# Minibinder variants against a DUF2384 domain-containing protein

Target, a DUF2384 domain-containing protein: MRDELLKTRWESLQKKLSDQFADGEQMDLDAIIYMVGVQELGKPQAKFKKDDKINLMHIAICTLLEPYGFYEFDFIDEEGWPHFTNTSKLPALKAGEQTVLMKEALVSYFLKREYIV

Starting design, a 94-residue minibinder: SKRERELEAVADVVADQVVEAFAEPEPPTIDLALVLALFQFHNVGAEMGLRVKLSDVLTFGKALIEELREKAKKVDPKTAKSIKEFIKEFEKLV

Predicted complex (target, then binder):
Amino acid sequence: MRDELLKTRWESLQKKLSDQFADGEQMDLDAIIYMVGVQELGKPQAKFKKDDKINLMHIAICTLLEPYGFYEFDFIDEEGWPHFTNTSKLPALKAGEQTVLMKEALVSYFLKREYIV
Amino acid sequence: SKRERELEAVADVVADQVVEAFAEPEPPTIDLALVLALFQFHNVGAEMGLRVKLSDVLTFGKALIEELREKAKKVDPKTAKSIKEFIKEFEKLV
Repeated sequence: MRDELLKTRWESLQKKLSDQFADGEQMDLDAIIYMVGVQELGKPQAKFKKDDKINLMHIAICTLLEPYGFYEFDFIDEEGWPHFTNTSKLPALKAGEQTVLMKEALVSYFLKREYIV
Repeated sequence: SKRERELEAVADVVADQVVEAFAEPEPPTIDLALVLALFQFHNVGAEMGLRVKLSDVLTFGKALIEELREKAKKVDPKTAKSIKEFIKEFEKLV
């Protein structure tokens, strides 16, 4: 039951983002996570260096997992980058469970921001 | 340094997980594997008692690539091909 709602919401989110930002091509999970990182930094993508890409994905993952208690926001540095600390609540998840967690976190992120219903 | 050795140890574990994933009958897509590797950095680091920081991510990423290059030499050709494709895409992040 919950898996069916998540699947529907994920497909809706992915389609909407793909239509809006990828000109009809499908945005995969990594692209969506990267975009969340860019959005959280609030800087134009053109101002990011090559080395920034992995950092953007990192802050996106931390931001997405914070509501689940896996990371806690710490501070924003002089360059505007958010820093997080991990918590003792990190579960031992198999790859499939991690995928479901990441999709659920993304759906929740965009639901909270009223991007999807 | 001590920190680099710690992150290399994390990368070794994550690299094993990546190899294992691509050796499965239904391996992940490359985009999914990239995300899982970054997620596993957090999990494996925590299991090793490391308080991971933003400044660690680039060092981890480079160590992961290096570990995967070595492990690709020791697996079947189909798995090795998947690992090499993963490395190619992961290098775009570092």

The site on the target included an acidic edge at D28 and D30, a hydrophobic patch of I54, M57 and I61, a helical stretch from A95 to K103, and strands bearing Y71, W81, H83 and N86. The binder faced it mainly with helix 2, supported by helices 3 and 4. All structures and binding outcomes were computed, not measured.

## The hydrophobic patch and its borders

Making K92->R/L93->R in helix 4 of the starting design lowered predicted binding. L93 had rested against target I54 and M57 and shared a backbone hydrogen bond with I54, while K92 only grazed target K50 and K53. The variant could not be placed reliably on the target and was dropped. A charge on the hydrophobic patch was a plausible cause, although the mutations were not separated.

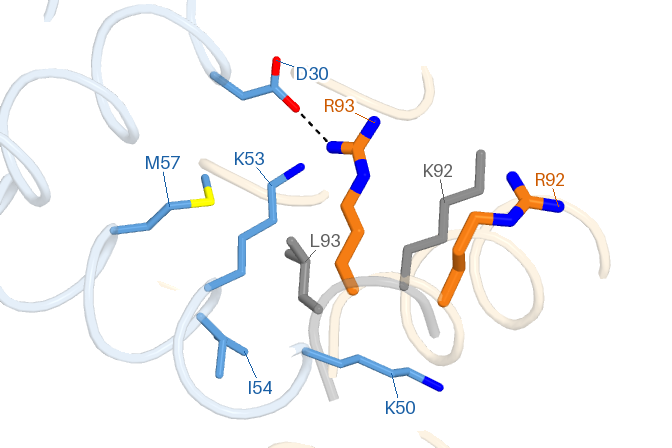
K92->R/L93->R near target K50, K53, I54 and M57, with old side chains gray, new ones orange and target residues blue. Only one of the repeated predictions is pictured each time, with dashes for its possible hydrogen bonds; the discussion ignores those that don't recur across predictions.

The binder bearing D31->N/Q40->M in helix 2 was predicted to perform like the starting design. N31 removed a negative charge beside target D28 and D30 and hydrogen-bonded to D28, whereas M40 gave up a hydrogen bond to target Q98. The effects may have been small or offsetting, and neither mutation was kept.

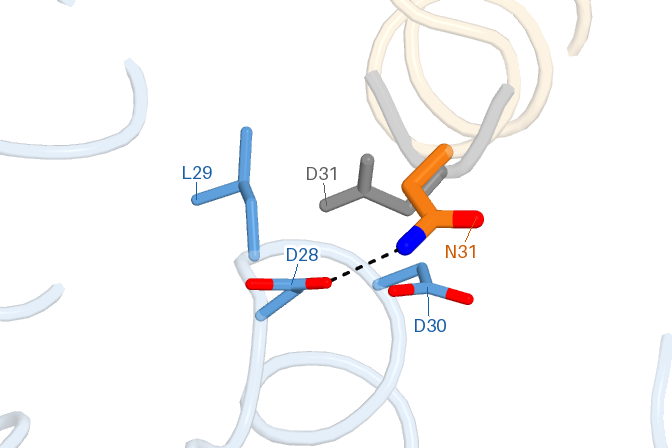
D31->N beside target D28, L29 and D30.

As a variant of the starting design, L34->F was a weaker binder in the prediction. L34, in helix 2, had made only marginal contact with target D30. With phenylalanine no dependable binding arrangement emerged, so contacts could not explain the loss.

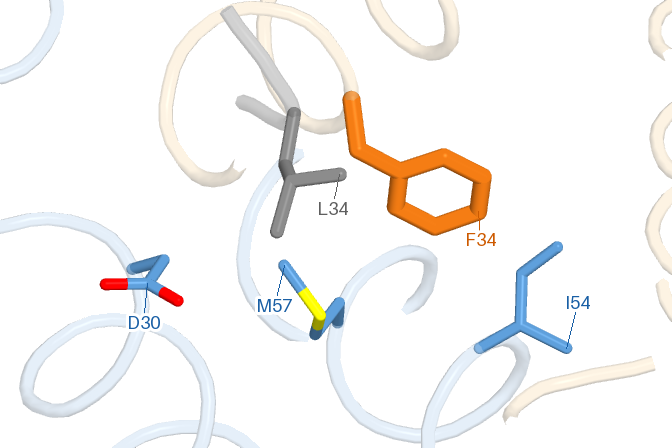
L34->F with target D30, I54 and M57.

L32->E appeared to improve predicted binding greatly and gave the best design so far. Both side chains lay against target T99 from helix 2, and the only added contact was between binder L34 and target D30, which hardly explained so large a gain. Glutamate may have better suited a polar spot near the positively charged target K103, but no salt bridge was seen.

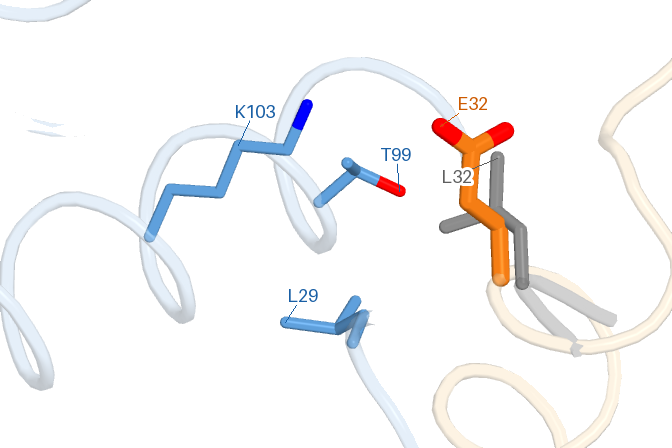
L32->E with target L29, T99 and K103.

Engineered into this E32 design, L38->F/V94->Q loosened modelled binding sharply. F38 met the same target residues as leucine had: I54, M57 and I61. At the C-terminus, Q94 exchanged a backbone hydrogen bond to target K50 for contact with target I54. Binder V35 lost its packing against target D30, as did L36 and Q40 against target Q98, suggesting that the larger ring may have displaced helix 2.

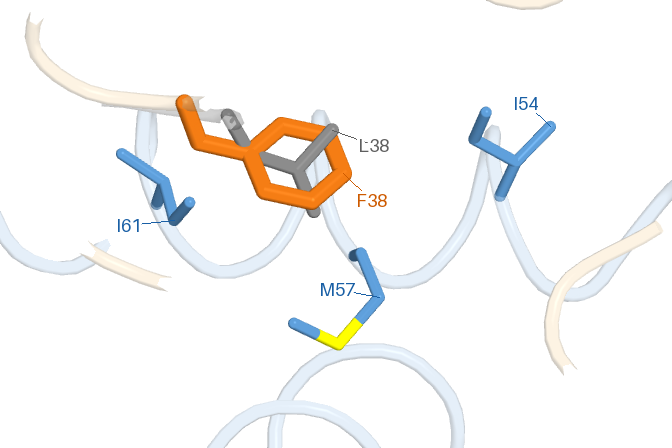
L38->F against target I54, M57 and I61.

## The acidic edge and the target's Q98 helix

With D31->S/L54->S, computed binding stayed level with the best design so far. S31 kept a hydrogen bond to the backbone of target L29 and added others to the backbone and side chain of target D30. In helix 3, S54 gave up packing against target N55, H58 and W81 but hydrogen-bonded to H58 and the backbone of target F84. Polar contacts may have compensated for the lost packing, and the pair was not kept.

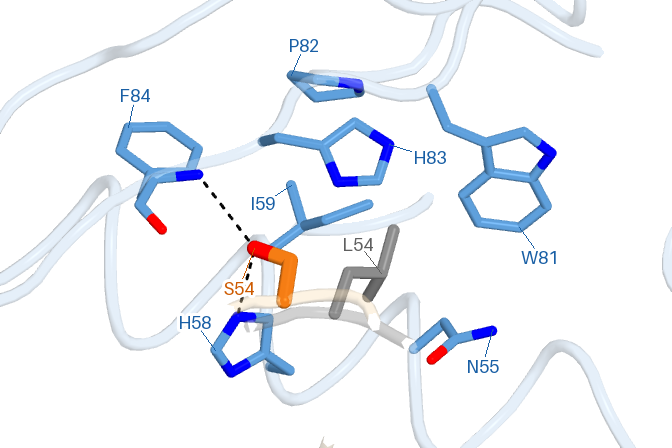
L54->S among target N55, H58, W81, H83 and F84.

The binder bearing D31->Y was predicted to underperform the best design so far. Tyrosine removed the like charge and still touched target D28 and D30, but lost the hydrogen bond to the backbone of target L29. A short side chain able to bond there seemed to matter more than charge.

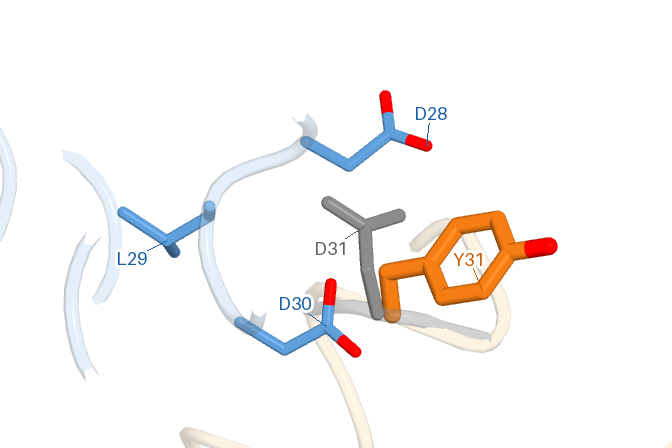
D31->Y beside target D28, L29 and D30.

As a variant of the best design so far, L36->F/F39->I was a stronger predicted binder, and both helix 2 mutations were carried forward. F36 retained contact with target A95 and Q98 and also reached K94. F39 had touched target L65, L90, L93, Q98 and L101, whereas the smaller, branched I39 sat against I61, Q98 and M102. Binder P28 gained contact with target A95, and Q40 lost its packing against target Q98. Relocating the aromatic bulk probably improved the fit, but neither mutation could be credited alone.

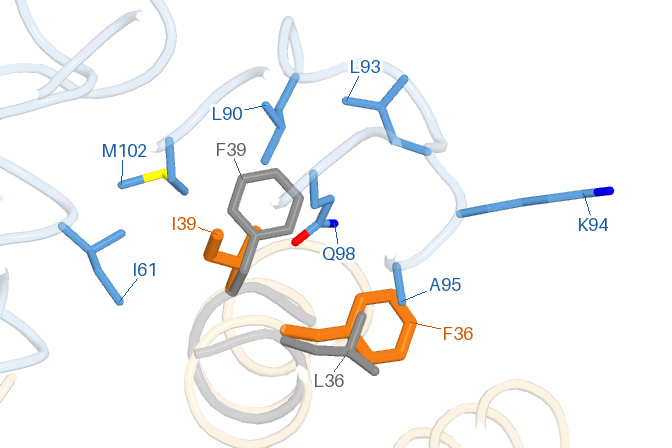
L36->F/F39->I with target I61, K94, A95, Q98 and M102.

F36->M/L58->M appeared to impair the modelled binding of this new design. M36 held on to target A95 and Q98 but not K94, while M58 in helix 3 added target I54 to its contact with D51. Flexible methionine may have covered the target helix less well than a flat ring, although position 58 could also have contributed.

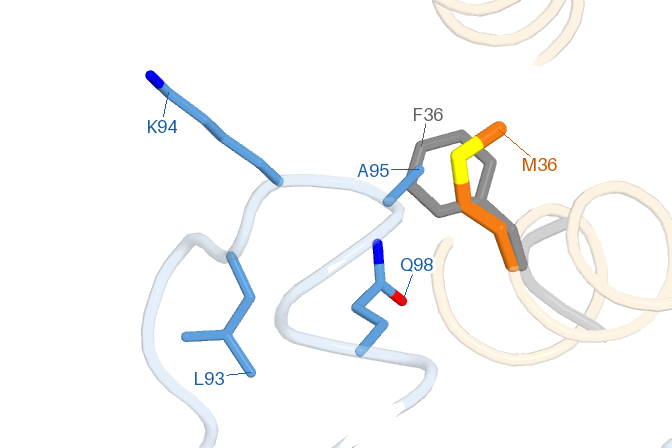
F36->M with target L93, K94, A95 and Q98.

Engineered alone into the best design so far, D31->S preserved predicted binding and was not adopted. Serine again hydrogen-bonded to target L29 and D30, and binder F36 lost contact with target K94. Relieving the charge repulsion brought no evident net benefit.

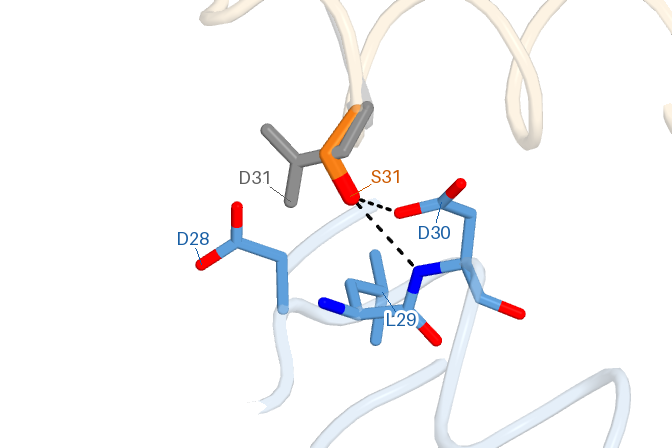
D31->S beside target D28, L29 and D30.

## The strands and the interface rim

Making V52->L left computed binding unchanged from the best design so far. Neither side chain at this loop position touched the target consistently, and a new contact between binder F41 and target H58 made no apparent difference.

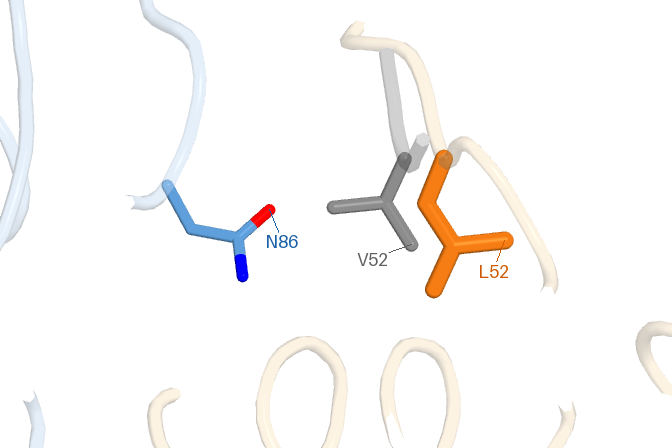
V52->L near target N86.

The binder bearing D31->S/L54->I matched the best design so far in the prediction. S31 formed its usual hydrogen bonds, and the isoleucine kept leucine's contacts with target N55, H58, W81 and H83, losing only I59, as suited a conservative exchange. Contacts from binder F36 to target K94 and from binder N43 to target L90 disappeared without obvious cost.

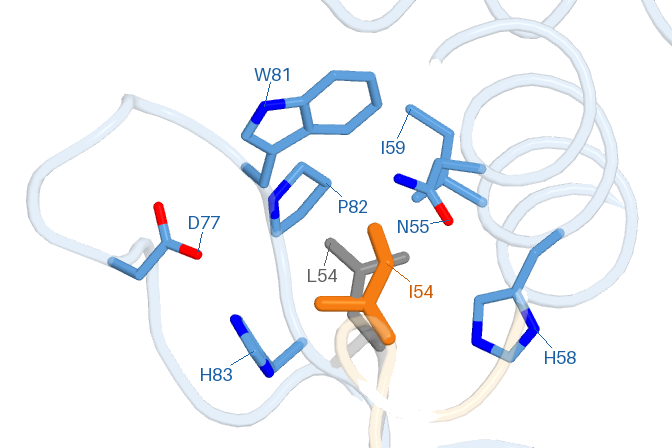
L54->I among target N55, H58, I59, W81 and H83.

As a variant of the best design so far, L54->H/V94->E was predicted to be a weaker binder. H54 touched target N55, W81 and H83 but no longer H58 or I59, and E94 only brushed target K50 and D51. The same F36 and N43 contacts vanished as in the preceding variant, so poorer packing by histidine or the added terminal charge was the likelier cause.

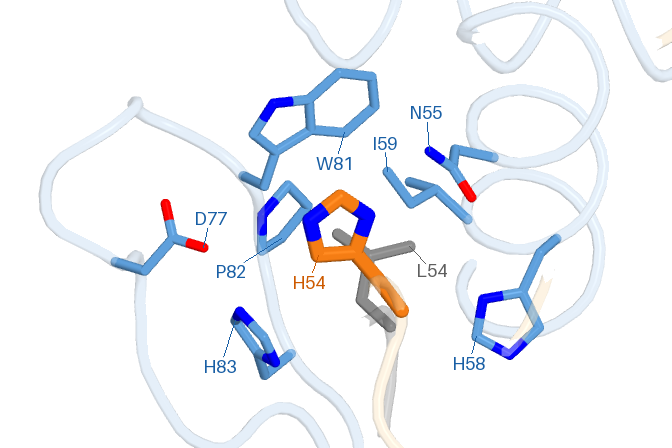
L54->H among target N55, H58, I59, W81 and H83.

A21->S appeared to have no effect on modelled binding and was set aside. Alanine and serine both just skimmed target A95 from helix 1, presumably leaving the hydroxyl little to do.

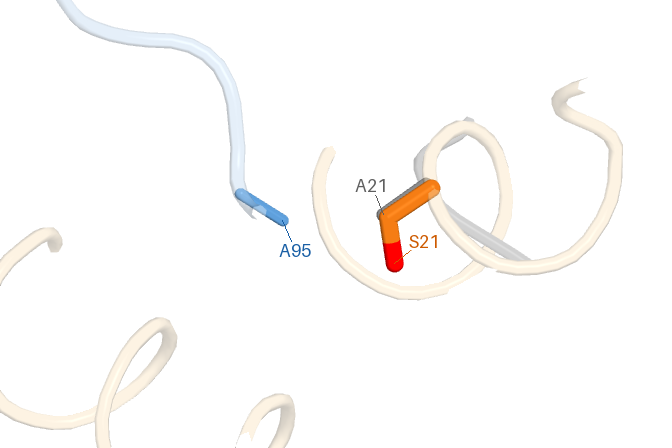
A21->S near target A95.

Engineered into the best design so far, F36->A/L93->Q greatly loosened predicted binding. A36 reached only target A95, losing K94 and Q98, and Q93 kept target I54 but lost M57. New contacts from binder L34 to target M57 and from binder R51 to target T85 did not compensate. Removing hydrophobic surface at two separate places was the probable cause, though their shares were unknown.

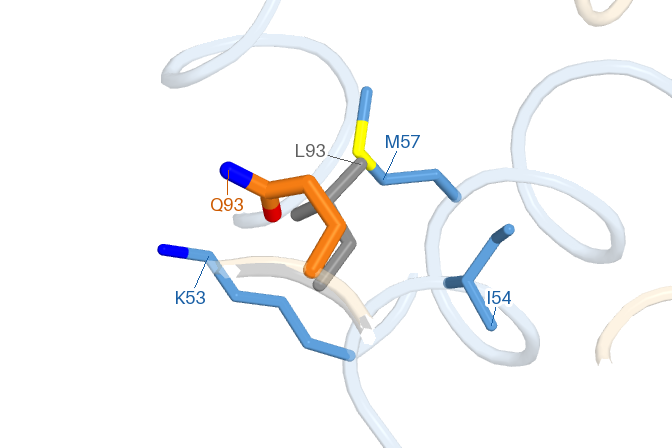
L93->Q with target K53, I54 and M57.

Making D31->S/H42->G in the best design so far raised predicted binding, and both mutations were kept. S31 bonded to the acidic edge as before. In helix 2, H42 had packed against and hydrogen-bonded to target H58 and Y71, whereas G42 made a backbone hydrogen bond to target N86. Binder F36, N43 and L93 lost contact with target K94, L90 and I54, respectively. Because D31->S alone had been neutral in the same design, the gain probably depended on glycine, which may have let the helix settle closer to the target strand.

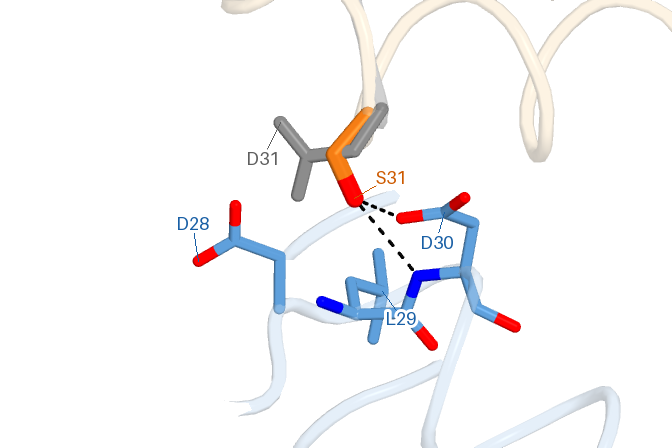
D31->S with target D28, L29 and D30.

## The whole interface

The best design overall carried D31->S/L32->E/L36->F/F39->I/H42->G. It was predicted to bind far better than the starting design, and its interface was modelled with confidence.

Final sequence: SKRERELEAVADVVADQVVEAFAEPEPPTISEALVFALIQFGNVGAEMGLRVKLSDVLTFGKALIEELREKAKKVDPKTAKSIKEFIKEFEKLV

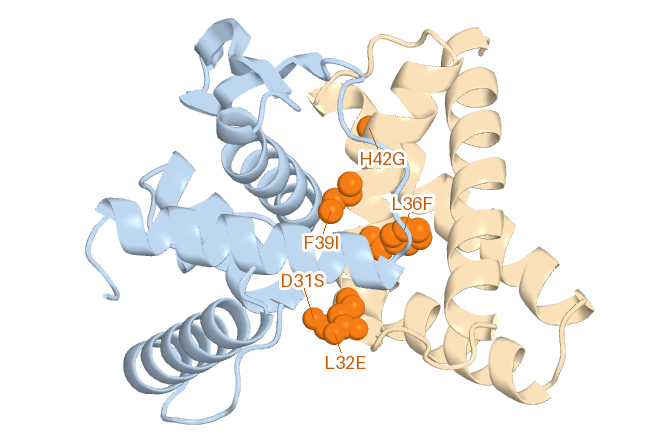
The final complex, with the target pale blue, the binder pale orange and side chains that differ from the start as orange spheres.

The predictions favored an interface carried by binder helix 2. Glutamate at position 32, beside target T99, gave the clearest gain from a single mutation. An aromatic residue at 36 over target A95 and Q98 was favored together with isoleucine at 39 against target I61 and M102. So was glycine at 42 near target N86, tested only alongside S31. Position 31 accepted short polar side chains, charged or not.

Leucines at binder positions 38 and 93 covered the target's hydrophobic patch, while binder position 54 accepted leucine or, alongside S31, isoleucine or serine. Conservative changes at 21 and 52 mattered little. The predictions disfavored aromatic bulk at 31 and 34. On the less certain evidence of paired mutations, they also disfavored phenylalanine at 38, loss of the ring at 36, histidine at 54, and polar or charged residues at 93 and 94.